# Nanobody substitutions against a PIN-family toxin

The target is a putative PIN-family toxin from a toxin-antitoxin system in PVC-group bacteria. The site spans helical surfaces, with both hydrophobic and acidic side chains, and an adjoining strand and loop.

Target sequence: MKQLPRIVIDTNVFLSALRSRQGASSKLLSQVGDKRFVTCISAPLIFEYEATAKREQRPKKPAEKDIDDILDYLCAVGEAVKTSYLWRPMAKDPQDEMLVELAVAGGCGRIITFNKRDLPDVGRIGIKLQTPKEFLMEMEK

Starting nanobody: EVQLVESGGGLVQAGESLRLSCAASGSISGATYMGWYRQPPGKQREGVAAIFNNEVPDYAESVKGRFAISKANAKNTVYLQMNSLRPEDTAVYYCKVRISGKAYWGQGTQVTVSS

Structure prediction before any mutation:
């Protein structure tokens, strides 16, 4: 059966997309509505995206309206998944556990992240860790 | 254009309940997102609860099990039932609704929880 890839986007990828419209993260976010893959979201993840992006204190910080627009788009086109308690916690960091819980609950085979070494070993449960560039290259084959 | 007006805030003691309402000036049946946010004194606004486009409610970890978001499309109203309130829940509460590609915010209602 042909099923679209199902992904979770880590906060560091979301932030990277806000910092540069020319990179793989921005390209990935521009494609979330294209029906070539499913982007899973949860309220804790969306709220973390918002809090982290608006807390950033850089000279070229995106306007809050731009942050809101991107978040609103993700909420409109993403597949919201109510996360449930994992039978055994897989990560010590609550932020990483939230990503894994979402991926498991959403049947997501991929977490898109720059921080592969600090996430728990999810390969044993069938979840790939990929950068935005790696995922996009795989989709172009 | 949609206007949102929150109500139901007030001063309560810890352990008590409040129900917030967010009345929309137009239909919300086509909304793709509905949420409640709060801004505690001296802090950044934070997300509390949401209903996404698949009608499933979800919550910030700090309020799971105590708060419940719901909606009544016939009344164009979004609700937040807040149980077992704590002093840490003190904040201005805002509702947000996304309809037809635009996000709308209410002006907020104060909730104060005393010890």
């Amino acid at each position: 059966m042909k099923q679209l890839p199902r992904i979770v986007i880590d906060t560091n990828v979301f932030l990277s997309a806000l910092r540069s419209r020319q990179g793989a993260s921005s390209k990935l976010l521009s494609q979330v509505g294209d029906k070539r893959f499913v982007t899973c979201i949860s309220a804790p993840l969306i709220f973390e995206y918002e809090a982290t992006a608006k807390r950033e204190q850089r000279p070229k910080k995106p306007a809050e309206k731009d942050i809101d627009d991107i978040l609103d788009y993700l909420c409109a086109v993403g597949e919201a998944v109510k996360t449930s308690y994992l039978w055994r916690p897989m990560a010590k960091d609550p932020q990483d556990e939230m990503l894994v819980e979402l991926a498991v609950a959403g049947g997501c085979g991929r977490i898109i992240t720059f921080n592969k070494r600090d996430l728990p070993d999810v390969g044993r449960i069938g979840i790939k860790l990929q950068t935005p560039k790696e995922f996009l290259m795989e989709m172009e084959k | 254009e949609v206007q949102l007006v929150e109500s139901g805030g007030g001063l309560v003691q810890a352990g008590e309940s409040l129900r917030l309402s967010c009345a929309a000036s137009g239909s919300i049946s086509g909304a793709t997102y509905m949420g409640w946010y709060r801004q505690p004194p001296g802090k950044q606004r934070e997300g509390v609860a949401a209903i996404f486009n698949n009608e499933v409610p979800d919550y910030a970890e700090s309020v799971k099990g105590r708060f419940a978001i719901s909606k009544a499309n016939a009344k164009n109203t979004v609700y937040l039932q807040m149980n077992s309130l704590r002093p840490e829940d003190t904040a201005v509460y805002y509702c947000k609704v996304r309809i037809s590609g635009k996000a709308y915010w209410g002006q907020g209602t104060q909730v104060t929880v005393s010890s």

Residues are numbered sequentially along each chain, not by an antibody scheme. All structures and outcomes here are computed predictions, and real binding may differ. Each variant is built from the running best and compared with it, and substitutions are always in the binder.

## N53T+D58I

In CDR2, N53 and D58 hydrogen-bond to the target backbone at A76 and A43, respectively. What happens when both become branched residues?

The variant is a far poorer predicted binder, with no reliable placement on the target. Isoleucine's side chain cannot hydrogen-bond, which may matter, but either substitution could be responsible.

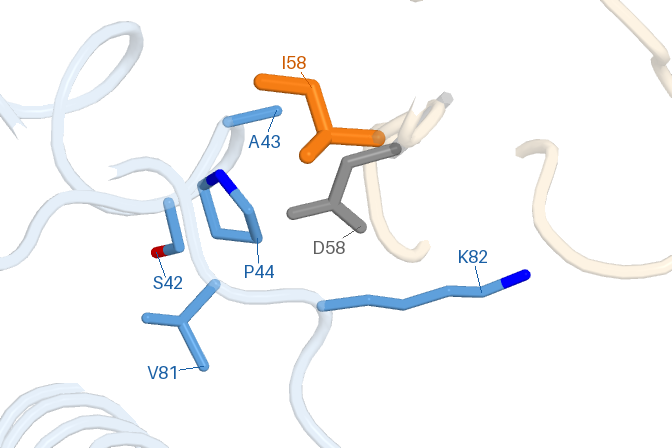
D58I near target S42, A43 and P44, with the variant overlaid on the earlier pose (old side chain gray, new orange, target blue). Only one of the repeated predictions is pictured each time, with dashes for its possible hydrogen bonds; the text follows the consensus of the predictions, so the two can differ.

## Y33L+Y59M+A103H

Y33 in CDR1 rests against target C75. Y59 in CDR2 grazes target A43 and P44, and A103 in CDR3 grazes target D72. How do leucine, methionine and histidine fare here?

Together they make a poorer predicted binder. H103 lies against target D68 and hydrogen-bonds to D72, and M59 stays peripheral, but L33 hardly reaches C75 and binder N53 loses its backbone bond. Losing the ring at 33 may outweigh the gains.

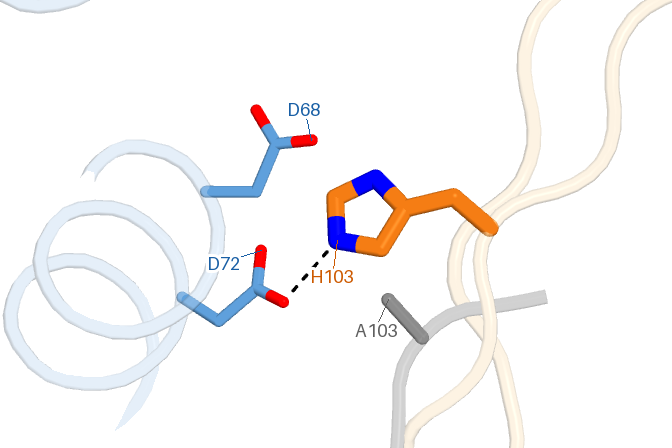
A103H beside target D68 and D72.

## Y59L+R98S+I99L

Y59 only brushes the target. In CDR3, R98 forms a salt bridge with target D72, while I99 makes no lasting contact. What follows from two leucines and a serine?

This is a better predicted binder and becomes the running best. S98 hydrogen-bonds to D72, neither leucine adds contacts, and binder N53 releases A76. A short hydroxyl may suit D72 better than a long, flexible arginine, though the credit cannot be divided.

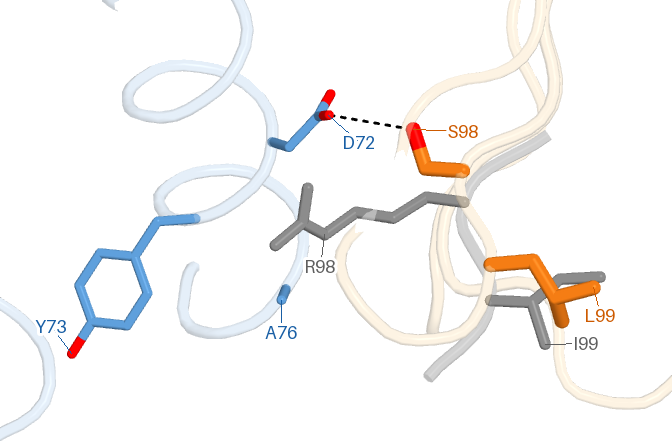
R98S and I99L near target D72, Y73 and A76.

## Y33F+A50G+L59I

Y33 touches target C75. In CDR2, A50 lightly meets target A43 and F47, and L59 skims A43 and P44. Do these conservative substitutions matter?

They yield a far poorer predicted binder. F33 contacts target F47 and C75, and G50 and I59 remain marginal, while binder N54 and K64 lose hydrogen bonds to target A80 and T83. Glycine might loosen the strand supporting CDR2, but no substitution is isolated.

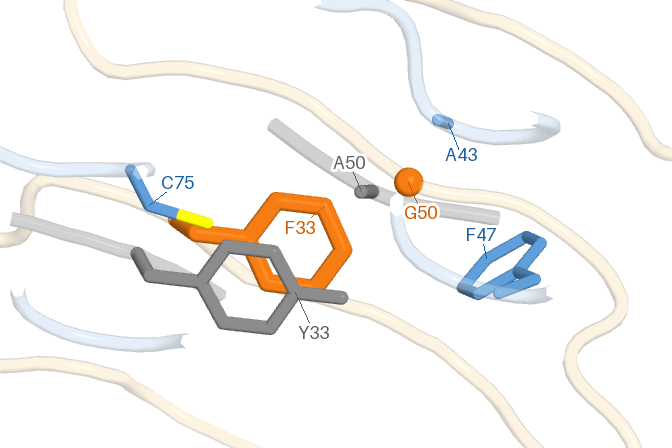
Y33F and A50G with target A43, F47 and C75.

## Y33W+F52Y

Y33 sits on target C75, and F52 in CDR2 covers target I41, S42, A43, C75 and A80. What do larger aromatics do?

The result is a far poorer predicted binder. W33 takes over the patch F52 occupied, while Y52 moves to target A80, V81 and K82 and hydrogen-bonds to the A43 backbone. The added hydroxyl may fit badly in the largely nonpolar patch, or the rings may crowd each other.

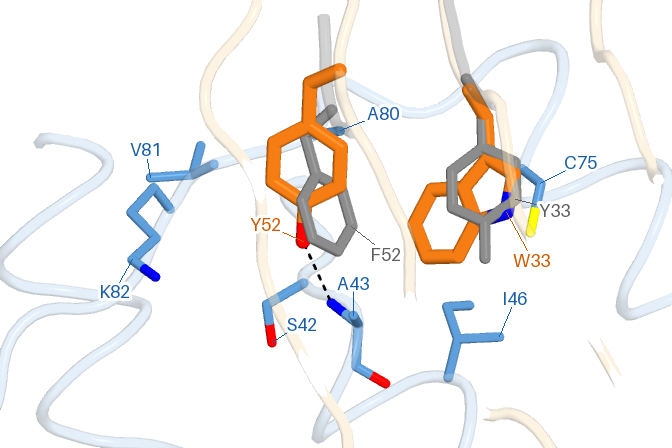
F52Y and Y33W near target A43, I46, C75 and A80, with the old binder overlaid on the new pose.

## D58S+L59S+S98R

D58 bonds to the backbone of target A43, L59 grazes A43 and P44, and S98 bonds to target D72. How does the design respond to two serines and the original arginine?

It becomes a poorer predicted binder. S58 keeps the backbone bond, S59 stays marginal and R98 restores the salt bridge. The contacts do not explain the decline, although it fits a preference for serine at 98.

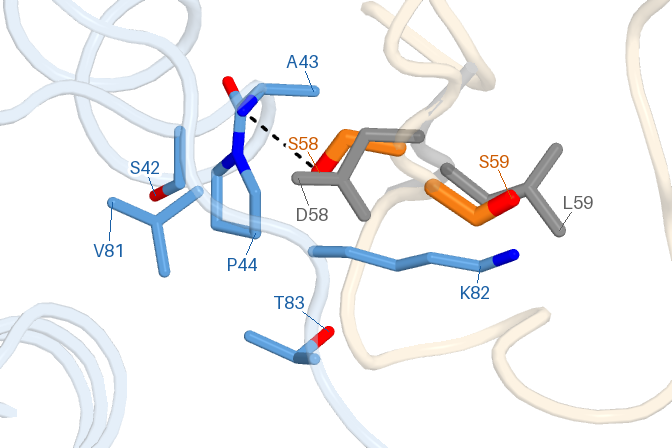
D58S and L59S near target A43, P44 and T83.

## K96R

K96 in CDR3 forms a salt bridge with target D72. What does arginine change?

The variant is a poorer predicted binder, even though R96 bridges target E50, D68 and D72. The contacts offer no clear cause, and extra charge pairs alone do not ensure a gain.

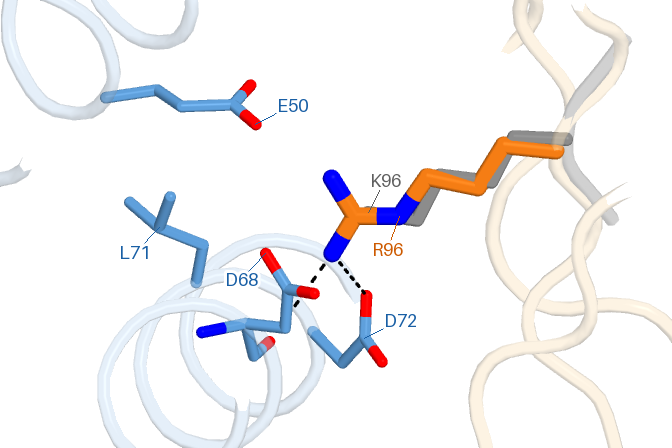
K96R among target E50, D68, L71 and D72.

## D58W

D58 lies against target A43 and bonds to its backbone. How is tryptophan received?

This substitution alone gives a far poorer predicted binder that cannot be placed with confidence. The position probably needs a small polar group rather than hydrophobic bulk.

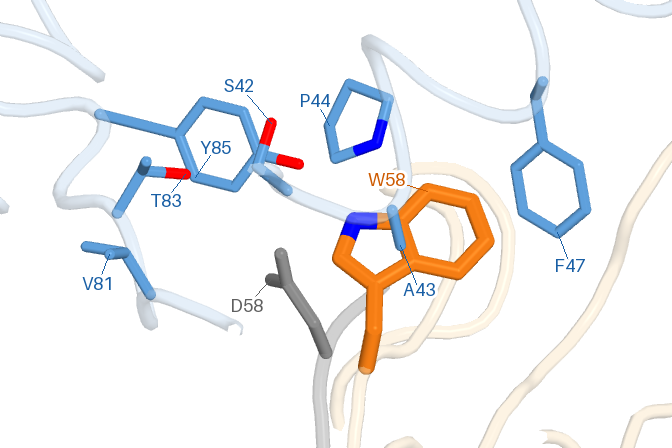
D58W near target A43, P44, F47 and T83.

## Y33W+S100G

Y33 contacts target C75, and S100 in CDR3 has no persistent contact. What does this pairing do?

A better predicted binder emerges, and it is the new running best. W33 rests on target I46 and C75 and hydrogen-bonds to D72, while G100 stays off the target. Binder T32 gains contact with C75 and A76, although K96 loses its bridge to D72. Indole offers both a broad nonpolar face and a donor, which plausibly suits this mixed surface, but glycine may also contribute. The result points to F52Y as the likelier problem in Y33W+F52Y.

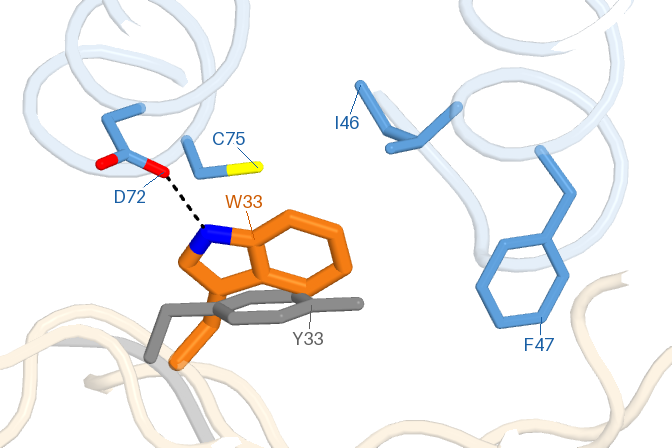
Y33W with target I46, F47, D72 and C75.

## K96R alongside W33

K96 now only brushes target E50 and D72. How does arginine fare in this setting?

The variant is about as good a predicted binder as the running best, which is kept. R96 again bridges E50, D68 and D72, but also approaches the positive K54 of the target, which may offset the attraction.

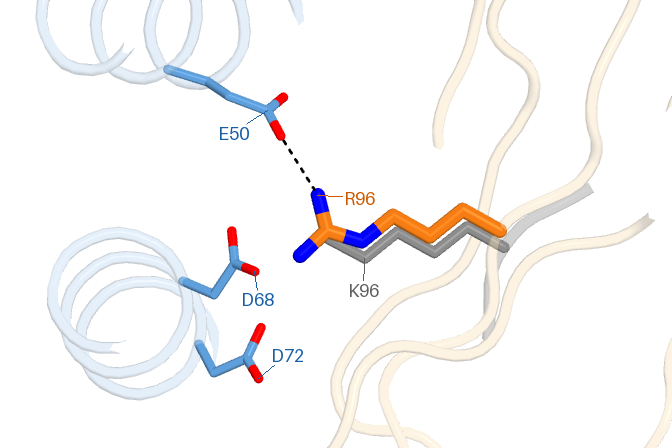
K96R with target E50, D68 and D72.

## F52L+N54D+S98A

F52 covers its patch, now including target I46. N54 in CDR2 bonds to the backbone of target A80, and S98 to D72. What comes of replacing all three?

The design turns into a far poorer predicted binder, and its pose shifts. L52 retains only S42 and A80, D54 disengages, and A98 lies against target C75 and A76. Reduced packing and lost hydrogen-bond donors could each contribute.

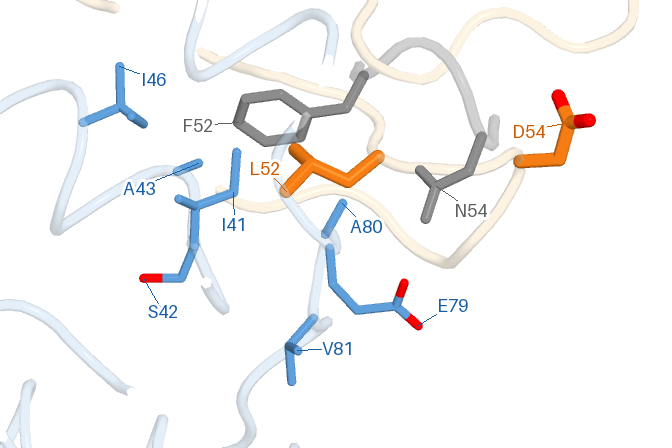
F52L and N54D near target I41, S42, A43 and A80.

## N53V+D58L+L59M

In the running best, N53 bonds to the backbone of target A76, D58 bonds to target A43 and T83, and L59 is peripheral. What is the effect of making all three nonpolar?

The outcome is a far poorer predicted binder with no dependable pose. Nothing is isolated, but isoleucine, tryptophan and leucine at 58 have all coincided with this behavior, suggesting that its polar bonds help seat the nanobody.

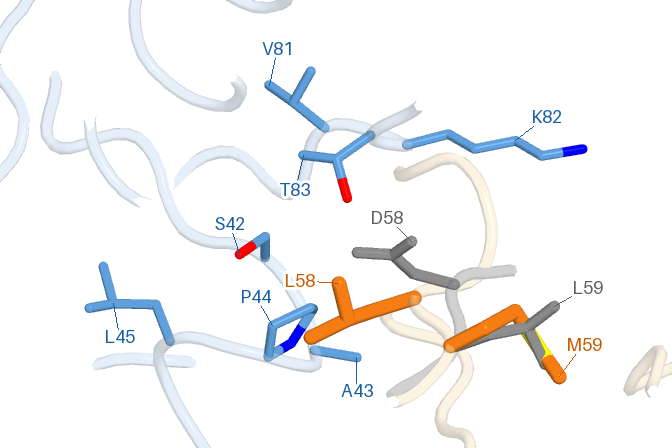
D58L and L59M near target A43, P44 and T83, with the variant overlaid on the earlier pose.

## K102T

K102 in CDR3 has no stable contact with the target. Does threonine make a difference?

It makes a better predicted binder and is carried forward. T102 is also out of contact, but binder T32 replaces W33 in bonding to target D72, and framework Q44 bonds to target R55. The effect is presumably indirect, perhaps through loop shape.

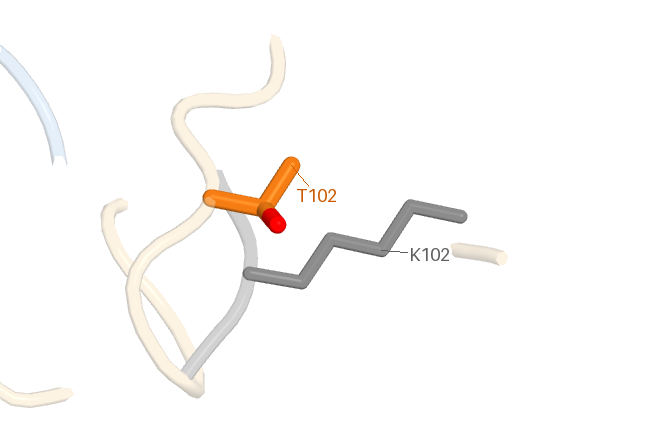
K102T, with no target residue near enough to draw.

## G101S

The backbone of binder G101 in CDR3 hydrogen-bonds to target D72. What does adding a side chain do?

Serine leaves a poorer predicted binder. S101 merely skims target K65 and D69, and the backbone bond is gone, as are the bonds from binder T32 and Q44. Glycine probably allows a turn that presents the backbone to D72.

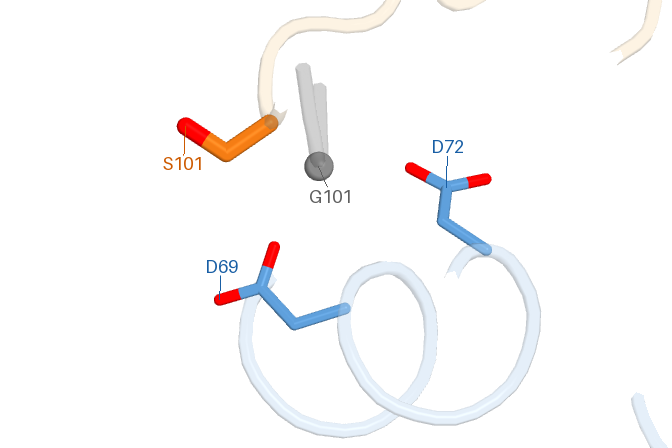
G101S near target D69 and D72.

## S98T

S98 hydrogen-bonds to target D72. Does an extra methyl group matter?

With threonine, the design is a poorer predicted binder. T98 touches D72 without bonding to it, and binder T32 loses its bond there, though W33 regains one. Branching likely misaligns the hydroxyl.

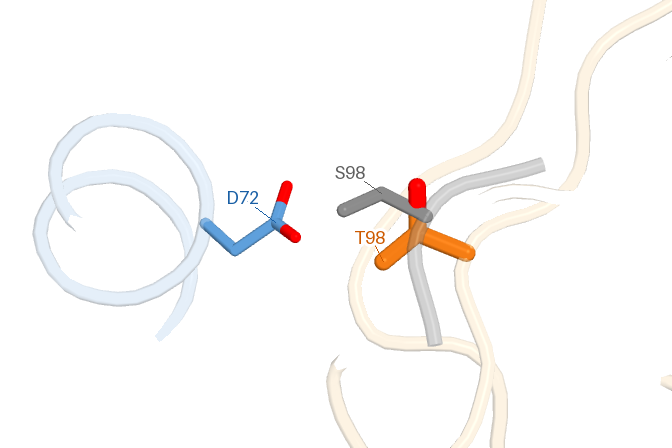
S98T beside target D72.

## What the predictions favor

The best design carries Y33W+Y59L+R98S+I99L+S100G+K102T. It is a far better predicted binder than the start, with a confidently modelled interface.

Final nanobody: EVQLVESGGGLVQAGESLRLSCAASGSISGATWMGWYRQPPGKQREGVAAIFNNEVPDLAESVKGRFAISKANAKNTVYLQMNSLRPEDTAVYYCKVSLGGTAYWGQGTQVTVSS

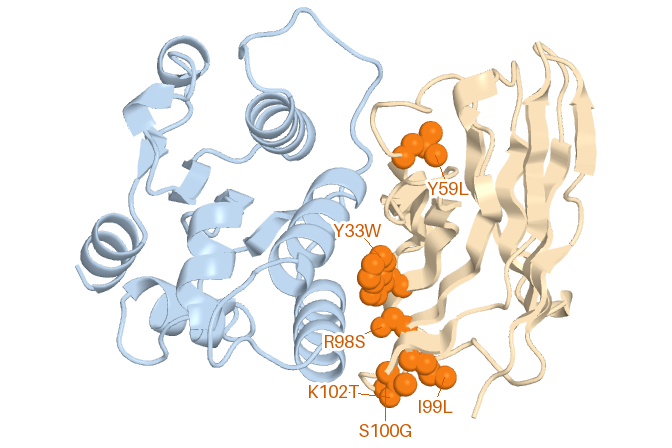
The final complex, with the target pale blue, the binder pale orange and substituted side chains as orange spheres.

The predictions favor aromatics over the target's nonpolar surface: binder F52 on I41, A43, I46, C75 and A80, with W33 beside it on I46, F47 and C75. Framework Y37 adds packing on target F47 and a bond to E50.

Target D72 appears best served by compact donors, namely binder T32, S98 and the G101 backbone. Binder N54 and D58 supply short polar side chains for the target backbone at A80, A43 and T83. Away from the interface, threonine is preferred to lysine at binder position 102.

The modelled results argue against hydrophobic bulk at binder position 58, threonine at 98 and serine at 101. Less directly, they also argue against replacing F52. Arginine at 96 adds salt bridges without any predicted benefit.